The target was a DUF302 domain-containing protein from Bacillota. Its binding site combined helices, strands and loops into a largely hydrophobic surface, with lysines and glutamates among the aromatic and aliphatic side chains.

Target sequence: MFDYTVSTSKDFETAVADLENALKERKFGVLWKLDMKEKLAEKGVDFAGQFKILEVCNPQKAKQALESNIKVGYFLPCKVVVYVEDGQTKMGTVRPSNMMNMIEGGVPENLAAEVDEILTGALNAAK

The starting design, an 89-residue minibinder: MDEEYARLLAAMRAFEANPDDGSRKEFQRQMLEFAKIAAAAYQRRREKKASGEYTAAAKKEFDDVMFEFTVRFGKALGAYMRVMDRLAQ

In silico complex, binder last:
Amino acid sequence: MFDYTVSTSKDFETAVADLENALKERKFGVLWKLDMKEKLAEKGVDFAGQFKILEVCNPQKAKQALESNIKVGYFLPCKVVVYVEDGQTKMGTVRPSNMMNMIEGGVPENLAAEVDEILTGALNAAK
Amino acid sequence: MDEEYARLLAAMRAFEANPDDGSRKEFQRQMLEFAKIAAAAYQRRREKKASGEYTAAAKKEFDDVMFEFTVRFGKALGAYMRVMDRLAQ
């Protein structure tokens, strides 16, 4: 599957907070956040929805990936999203292994699978 | 980032129109080149934080670059994945 997406009964703000905590427990620091409504409002565009992007990095896994293939650095950090669709809060990511496979040479399958599992584990813990 | 995006779009359209090994590799190459914009933005932020120059204005500049990058790269990545998914059927 290209993405991994879960649904939760939590409201949007609770889901974001719980996802951030689950990522922190798994050694993922948040490097950048985007609140889509706030950003579009700054540009004069109304957006009624709730959509937030977090770019996150586990330094030890990033180091391993860069050591295996330095070009991976252009697709780091990992991105996770939280949004509301039809009244339902959802959280998801593009699987890091799918991004890494676009690079010639890729990364070792074990490393790709491990990063996928850590990130999907955070999503499952936060749902 | 306009010139980099024009090249990325051209490679995207070429791959969408004729999805062969050559157009796929060129599209991947242009996505990699475009991704350098975000890497450079993070590097500049890191440098300004280290020098104590990460002001509110610098933060806004970083956030604006990352927003524009995210929208444009997302369009390209979406197109890439849709074509690859069709080819796998």

All structures and outcomes here were computed, so they describe predicted binding and not measurements.

The binder engaged the target through two helices. Helix 2 lay against the target's Tyr74 and Phe75 and reached its Leu31 and Glu55, while helix 3 ran from the target's Trp32 and Lys39 to its Met99, Met102 and Phe2. Each variant carried one or two swaps in the binder and was compared with the running best, initially the starting design.

The first variant, Met81Glu in helix 3, ranked lower. Methionine had packed against the target's Phe2. Glutamate still reached that ring but brought a negative charge near the target's Asp3, and repulsion probably contributed to the loss. Nearby, the binder's Tyr80 picked up Phe2, while its Leu77 let go of the target's Met102.

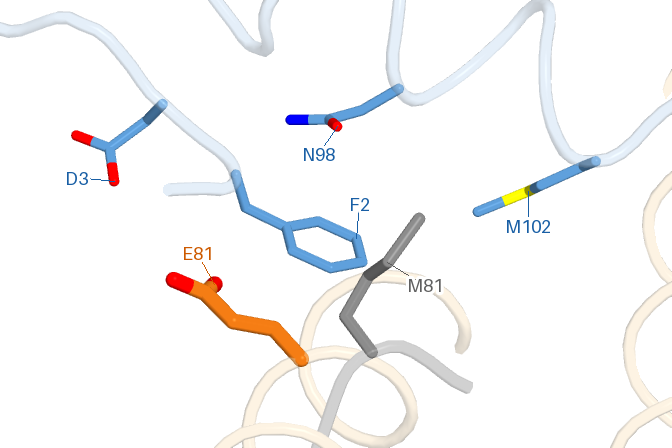
Met81Glu beside the target's Phe2, Asp3 and Met102, with the old side chain gray, the new one orange and target residues blue. Only one of the repeated predictions is pictured each time, with dashes for its possible hydrogen bonds; the description keeps to bonds found in a majority of the models.

With Lys36Pro in helix 2, predicted affinity fell. Both residues touched the target's Tyr74, but the binder's Ala39 lost its contact with that ring. Proline cannot donate a backbone hydrogen bond and may have distorted the helix.

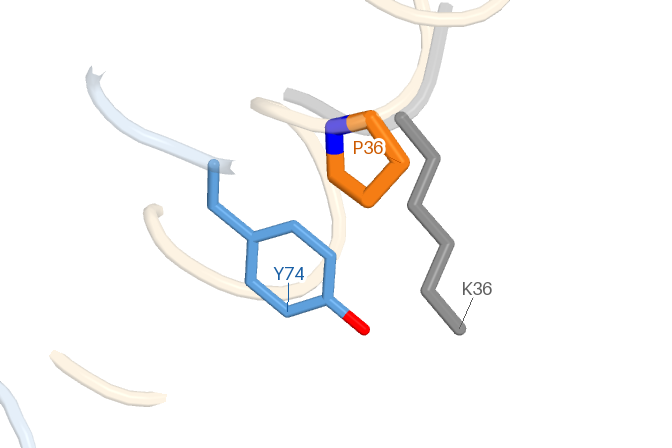
Lys36Pro next to the target's Tyr74.

Phe73Leu and Leu77Met, made together in helix 3, ranked far lower. The phenylalanine had rested on the target's Phe75 and Met99, and the leucine on its Met99 and Met102. Afterwards the binder could not be placed reliably. Reshaping this hydrophobic pair apparently undermined the fit, though this variant alone could not apportion the blame.

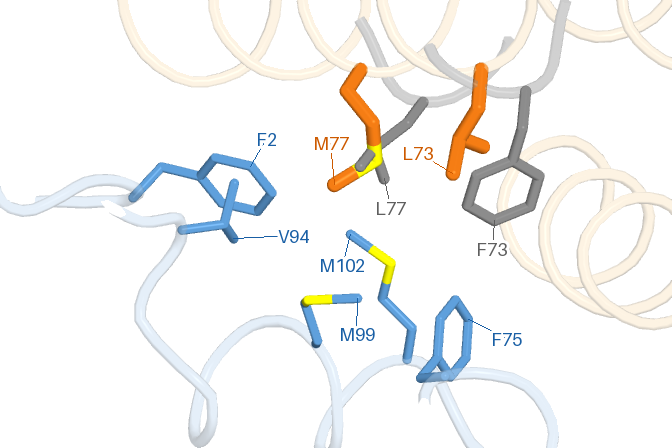
Phe73Leu and Leu77Met with the target's Phe75, Met99 and Met102.

Predicted affinity dropped sharply with Asp63Gly in helix 3. Aspartate had hydrogen-bonded to the target's Trp32, whereas glycine only grazed Trp32 and Lys39. The binder's Ala39 also came off the target's Tyr74. The missing bond was a likely cause, perhaps compounded by glycine's flexibility.

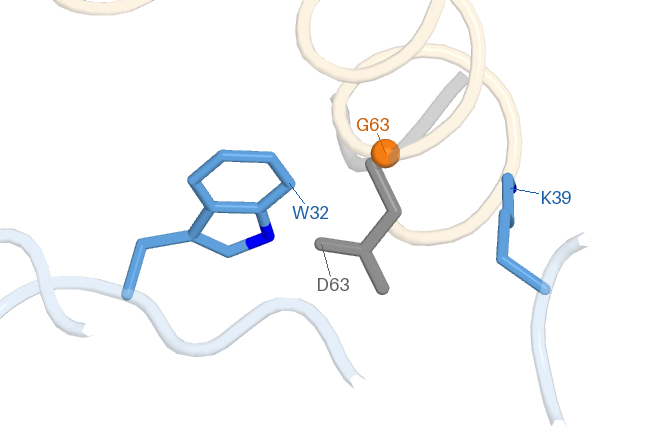
Asp63Gly near the target's Trp32 and Lys39.

Ala35Ile in helix 2 also ranked far lower. Alanine's methyl group had sat against the target's Tyr74 and Phe75, and with isoleucine no dependable binding arrangement emerged. There was probably too little room for a branched side chain.

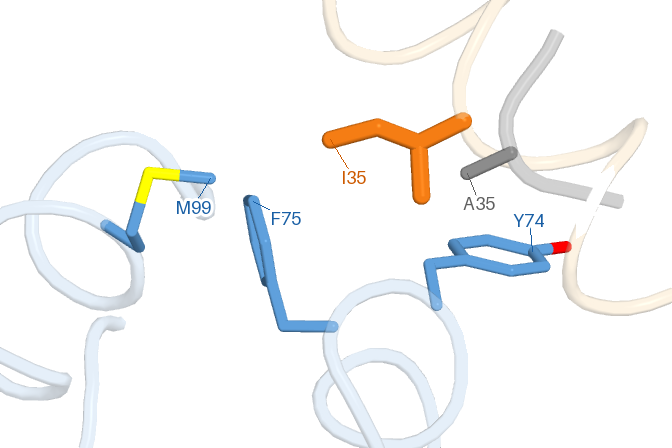
Ala35Ile facing the target's Tyr74 and Phe75.

Pairing Arg72Lys with Leu77Met in helix 3 lowered predicted affinity. Neither residue at binder position 72 held a lasting contact, and methionine packed on the target's Met99 and Met102 as leucine had, so the contacts did not explain the decline. Still, the binder stayed in place with Met77, suggesting that Phe73Leu had mattered in the earlier collapse.

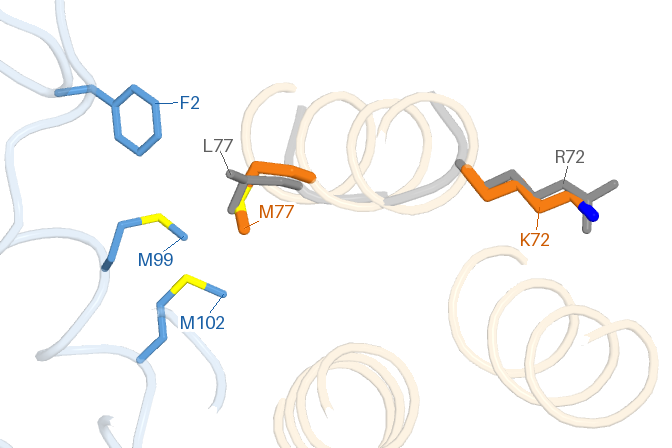
Arg72Lys and Leu77Met with the target's Phe2, Met99 and Met102.

With Ala35Gly, predicted affinity rose, and this variant became the running best. Alanine had packed on the target's Tyr74 and Phe75, but glycine merely brushed Tyr74. Elsewhere, the binder's Tyr80 gained the target's Phe2, and its Leu77 lost the target's Met102. Together with the isoleucine result, this suggested a tight spot where less bulk let the helix settle better.

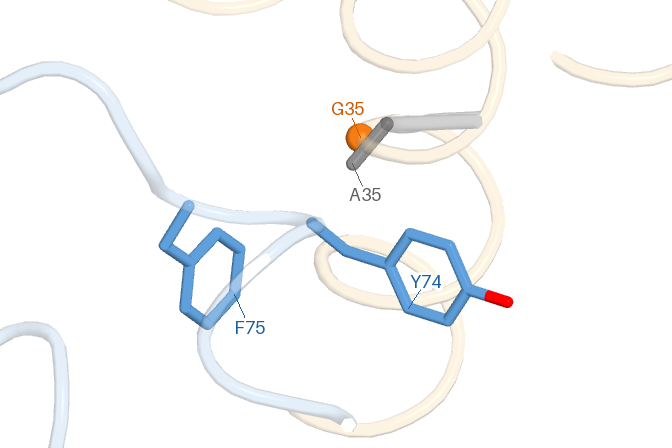
Ala35Gly beside the target's Tyr74 and Phe75.

Gln28Val in helix 2 and Asp85Glu in helix 3 together ranked higher, and both were carried forward. Valine packed on the target's Met102 as glutamine had, offering a nonpolar partner to a nonpolar residue. The longer glutamate reached the target's Met1, where aspartate had held no steady contact, and the binder's Leu77 regained Met102. Either swap, or both, could have produced the gain.

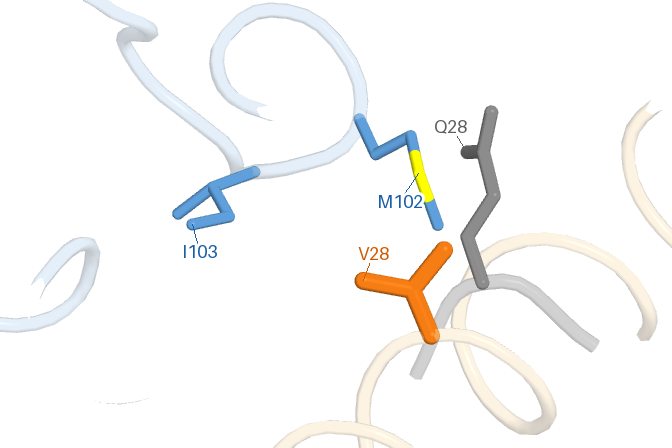
Gln28Val near the target's Met102 and Ile103.

Phe67Gln in helix 3 caused a large fall in predicted affinity. The ring had nestled among the target's Leu34, Met36, Lys39 and Lys43, and with glutamine the placement of the binder became uncertain. Lysines have long hydrocarbon stems, so this patch probably needed a broad nonpolar partner despite its charges.

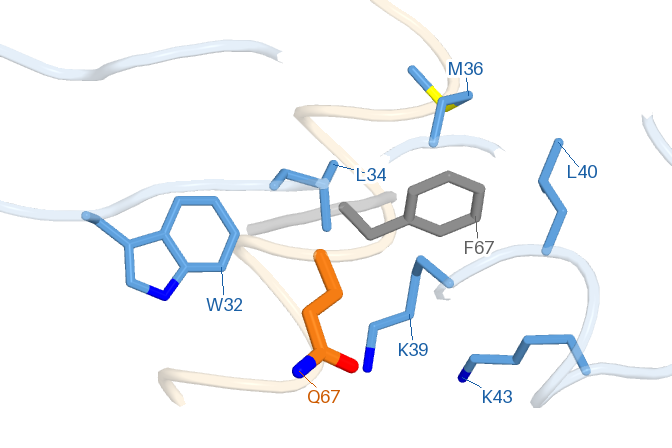
Phe67Gln among the target's Leu34, Met36, Lys39 and Lys43.

Asp21Glu in helix 2 left predicted affinity about level, and the running best stood. The swap kept the charge, and neither side chain engaged the target consistently.

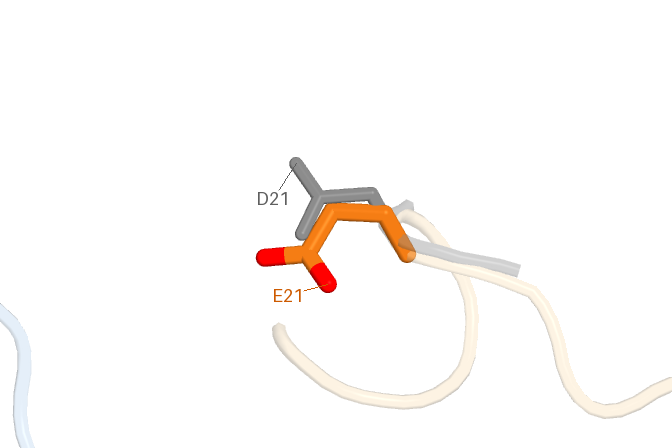
Asp21Glu, with no target residue near enough to be drawn.

Gln43Ala, also in helix 2, ranked about the same and was not kept. Glutamine had made no persistent contact with the target, nor did alanine, so trimming it apparently cost the interface little.

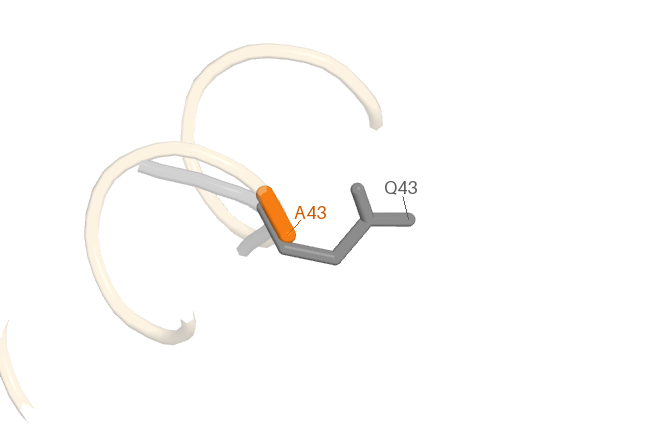
Gln43Ala, too far from the target for any of its residues to appear.

The combination of Ala39Met and Tyr42Arg in helix 2 ranked far lower. Methionine kept alanine's contact with the target's Tyr74 and added Gly73. Tyrosine had packed on the target's Leu31 and Pro77 and hydrogen-bonded to Glu55. Arginine kept Pro77, formed a salt bridge with Glu55 and bonded to the backbone of the target's Leu76, but it lost Leu31 and approached the positive Lys79. The binder's Phe73 also left the target's Met99. Repulsion, lost aromatic packing or crowding by methionine may have outweighed the new bonds.

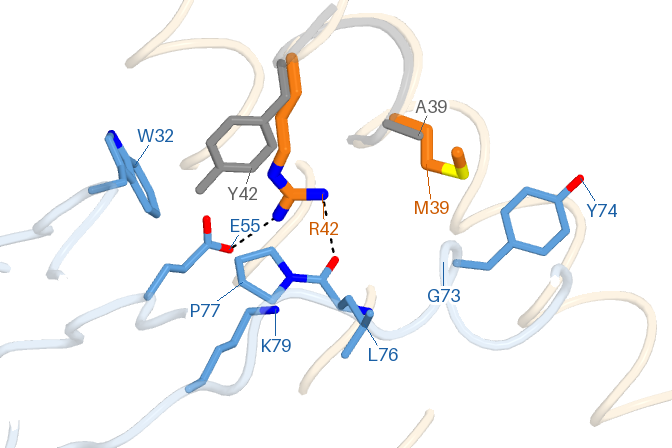
Ala39Met and Tyr42Arg with the target's Glu55, Tyr74, Pro77 and Lys79.

Predicted affinity fell with Asp63Met. Methionine packed against the target's Trp32 in place of aspartate's hydrogen bond, and the binder's Thr70 gained contact with the target's Lys79. Packing seemed an incomplete substitute for the polar link.

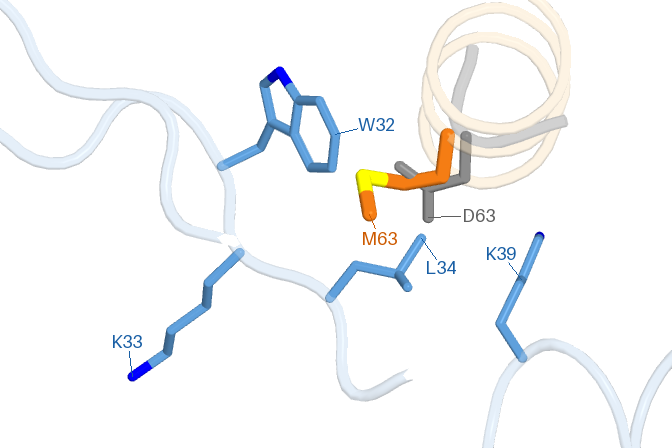
Asp63Met beside the target's Trp32 and Lys39.

Asp63Val ranked far below the running best. Valine lost the bond to the target's Trp32 and leaned on Lys39 instead. The binder's Leu77 gained the target's Phe2, but its Met31, Phe73 and Met81 parted from the target's Phe75, Met99 and Val94, respectively. All three replacements for Asp63 removed the hydrogen bond, and methionine may have suffered least because it still packed on Trp32 and suits helices better than glycine or valine.

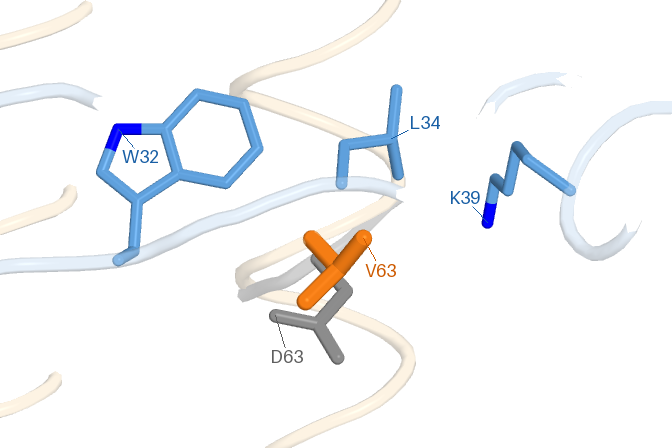
Asp63Val near the target's Trp32, Leu34 and Lys39.

With Leu32Val and Lys36Trp in helix 2, predicted affinity fell steeply. The shorter valine retained the target's Tyr74 and Phe75 but no longer reached Ile103, while tryptophan touched Tyr74 as lysine had. The binder's Lys60 gained a salt bridge with the target's Glu42, yet its Ala39, Phe73 and Met81 lost the target's Tyr74, Met99 and Val94, respectively. The binder seemed to have shifted, and either swap could have been responsible.

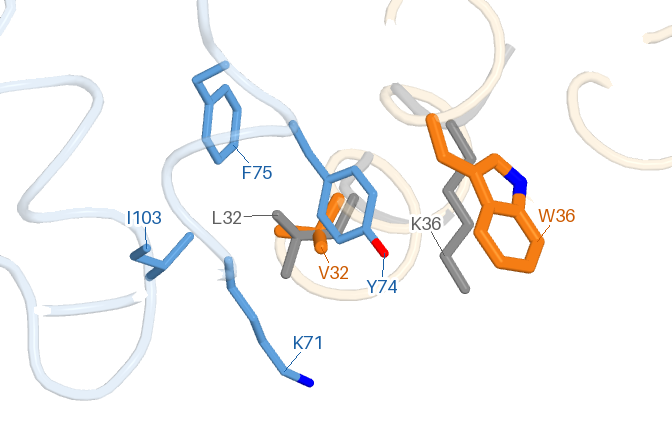
Leu32Val and Lys36Trp with the target's Tyr74, Phe75 and Ile103.

Ala38Ser in helix 2 ranked higher and became the running best. Alanine had no stable contact with the target, and serine only skimmed its Leu76. So light a touch did not clearly account for the improvement.

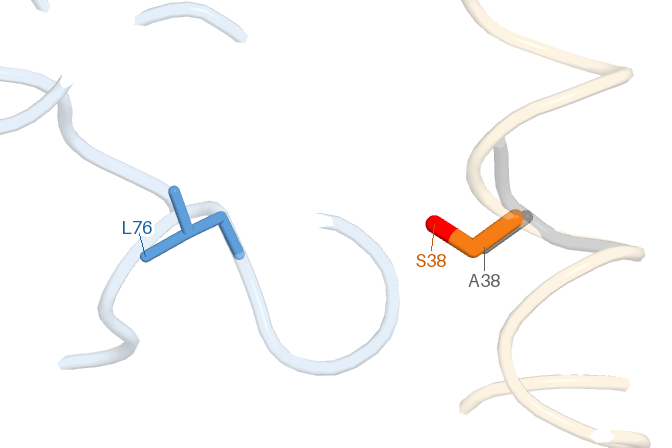
Ala38Ser next to the target's Leu76.

Lys36Tyr in helix 2, together with Met84Phe in helix 3, lowered predicted affinity. The new rings met the same target residues as their predecessors, Tyr74 and Phe2 respectively, and the binder's Asp64 gained a salt bridge with the target's Lys43. The contacts left the loss unexplained, although flexible side chains may have fitted better than rigid rings.

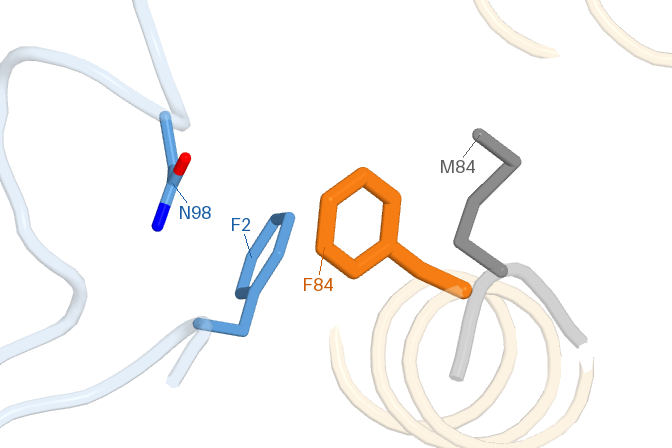
Met84Phe near the target's Phe2 and Asn98.

The overall best design carried Gln28Val, Ala35Gly, Ala38Ser and Asp85Glu. It ranked far higher than the start, and its interface was predicted with confidence.

Final sequence: MDEEYARLLAAMRAFEANPDDGSRKEFVRQMLEFGKISAAAYQRRREKKASGEYTAAAKKEFDDVMFEFTVRFGKALGAYMRVMERLAQ

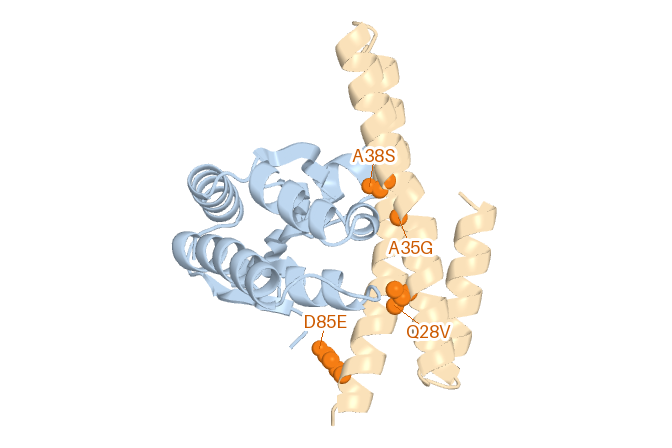
The final complex, with the target pale blue, the binder pale orange and side chains that differ from the start as orange spheres.

The predictions favored a binder with well-fitted hydrophobic packing and a specific polar anchor. In helix 3, that meant an aromatic Phe67 against the target's patch around Leu34 and Met36, and Asp63 hydrogen-bonded to the target's Trp32. The binder's Phe73 and Leu77 covered the target's Phe75, Met99 and Met102, with its Tyr80, Met81 and Met84 against the target's Phe2.

In helix 2, the predictions favored glycine at position 35 and serine at 38. The best design also had nonpolar Val28, Met31 and Leu32 over the target's Phe75, Met102 and Ile103, and it kept Lys36 by the target's Tyr74 and Tyr42 bonded to the target's Glu55. Binder positions 21 and 43 tolerated the swaps tried.

The predictions argued against bulk at binder position 35, proline at 36, a polar replacement at 67, loss of the hydrogen bond at 63 and negative charge at 81. Less certainly, because they came in pairs, they also disfavored shrinking Leu32 or Phe73, methionine at 39 or 77, arginine at 42 and rings at 36 or 84.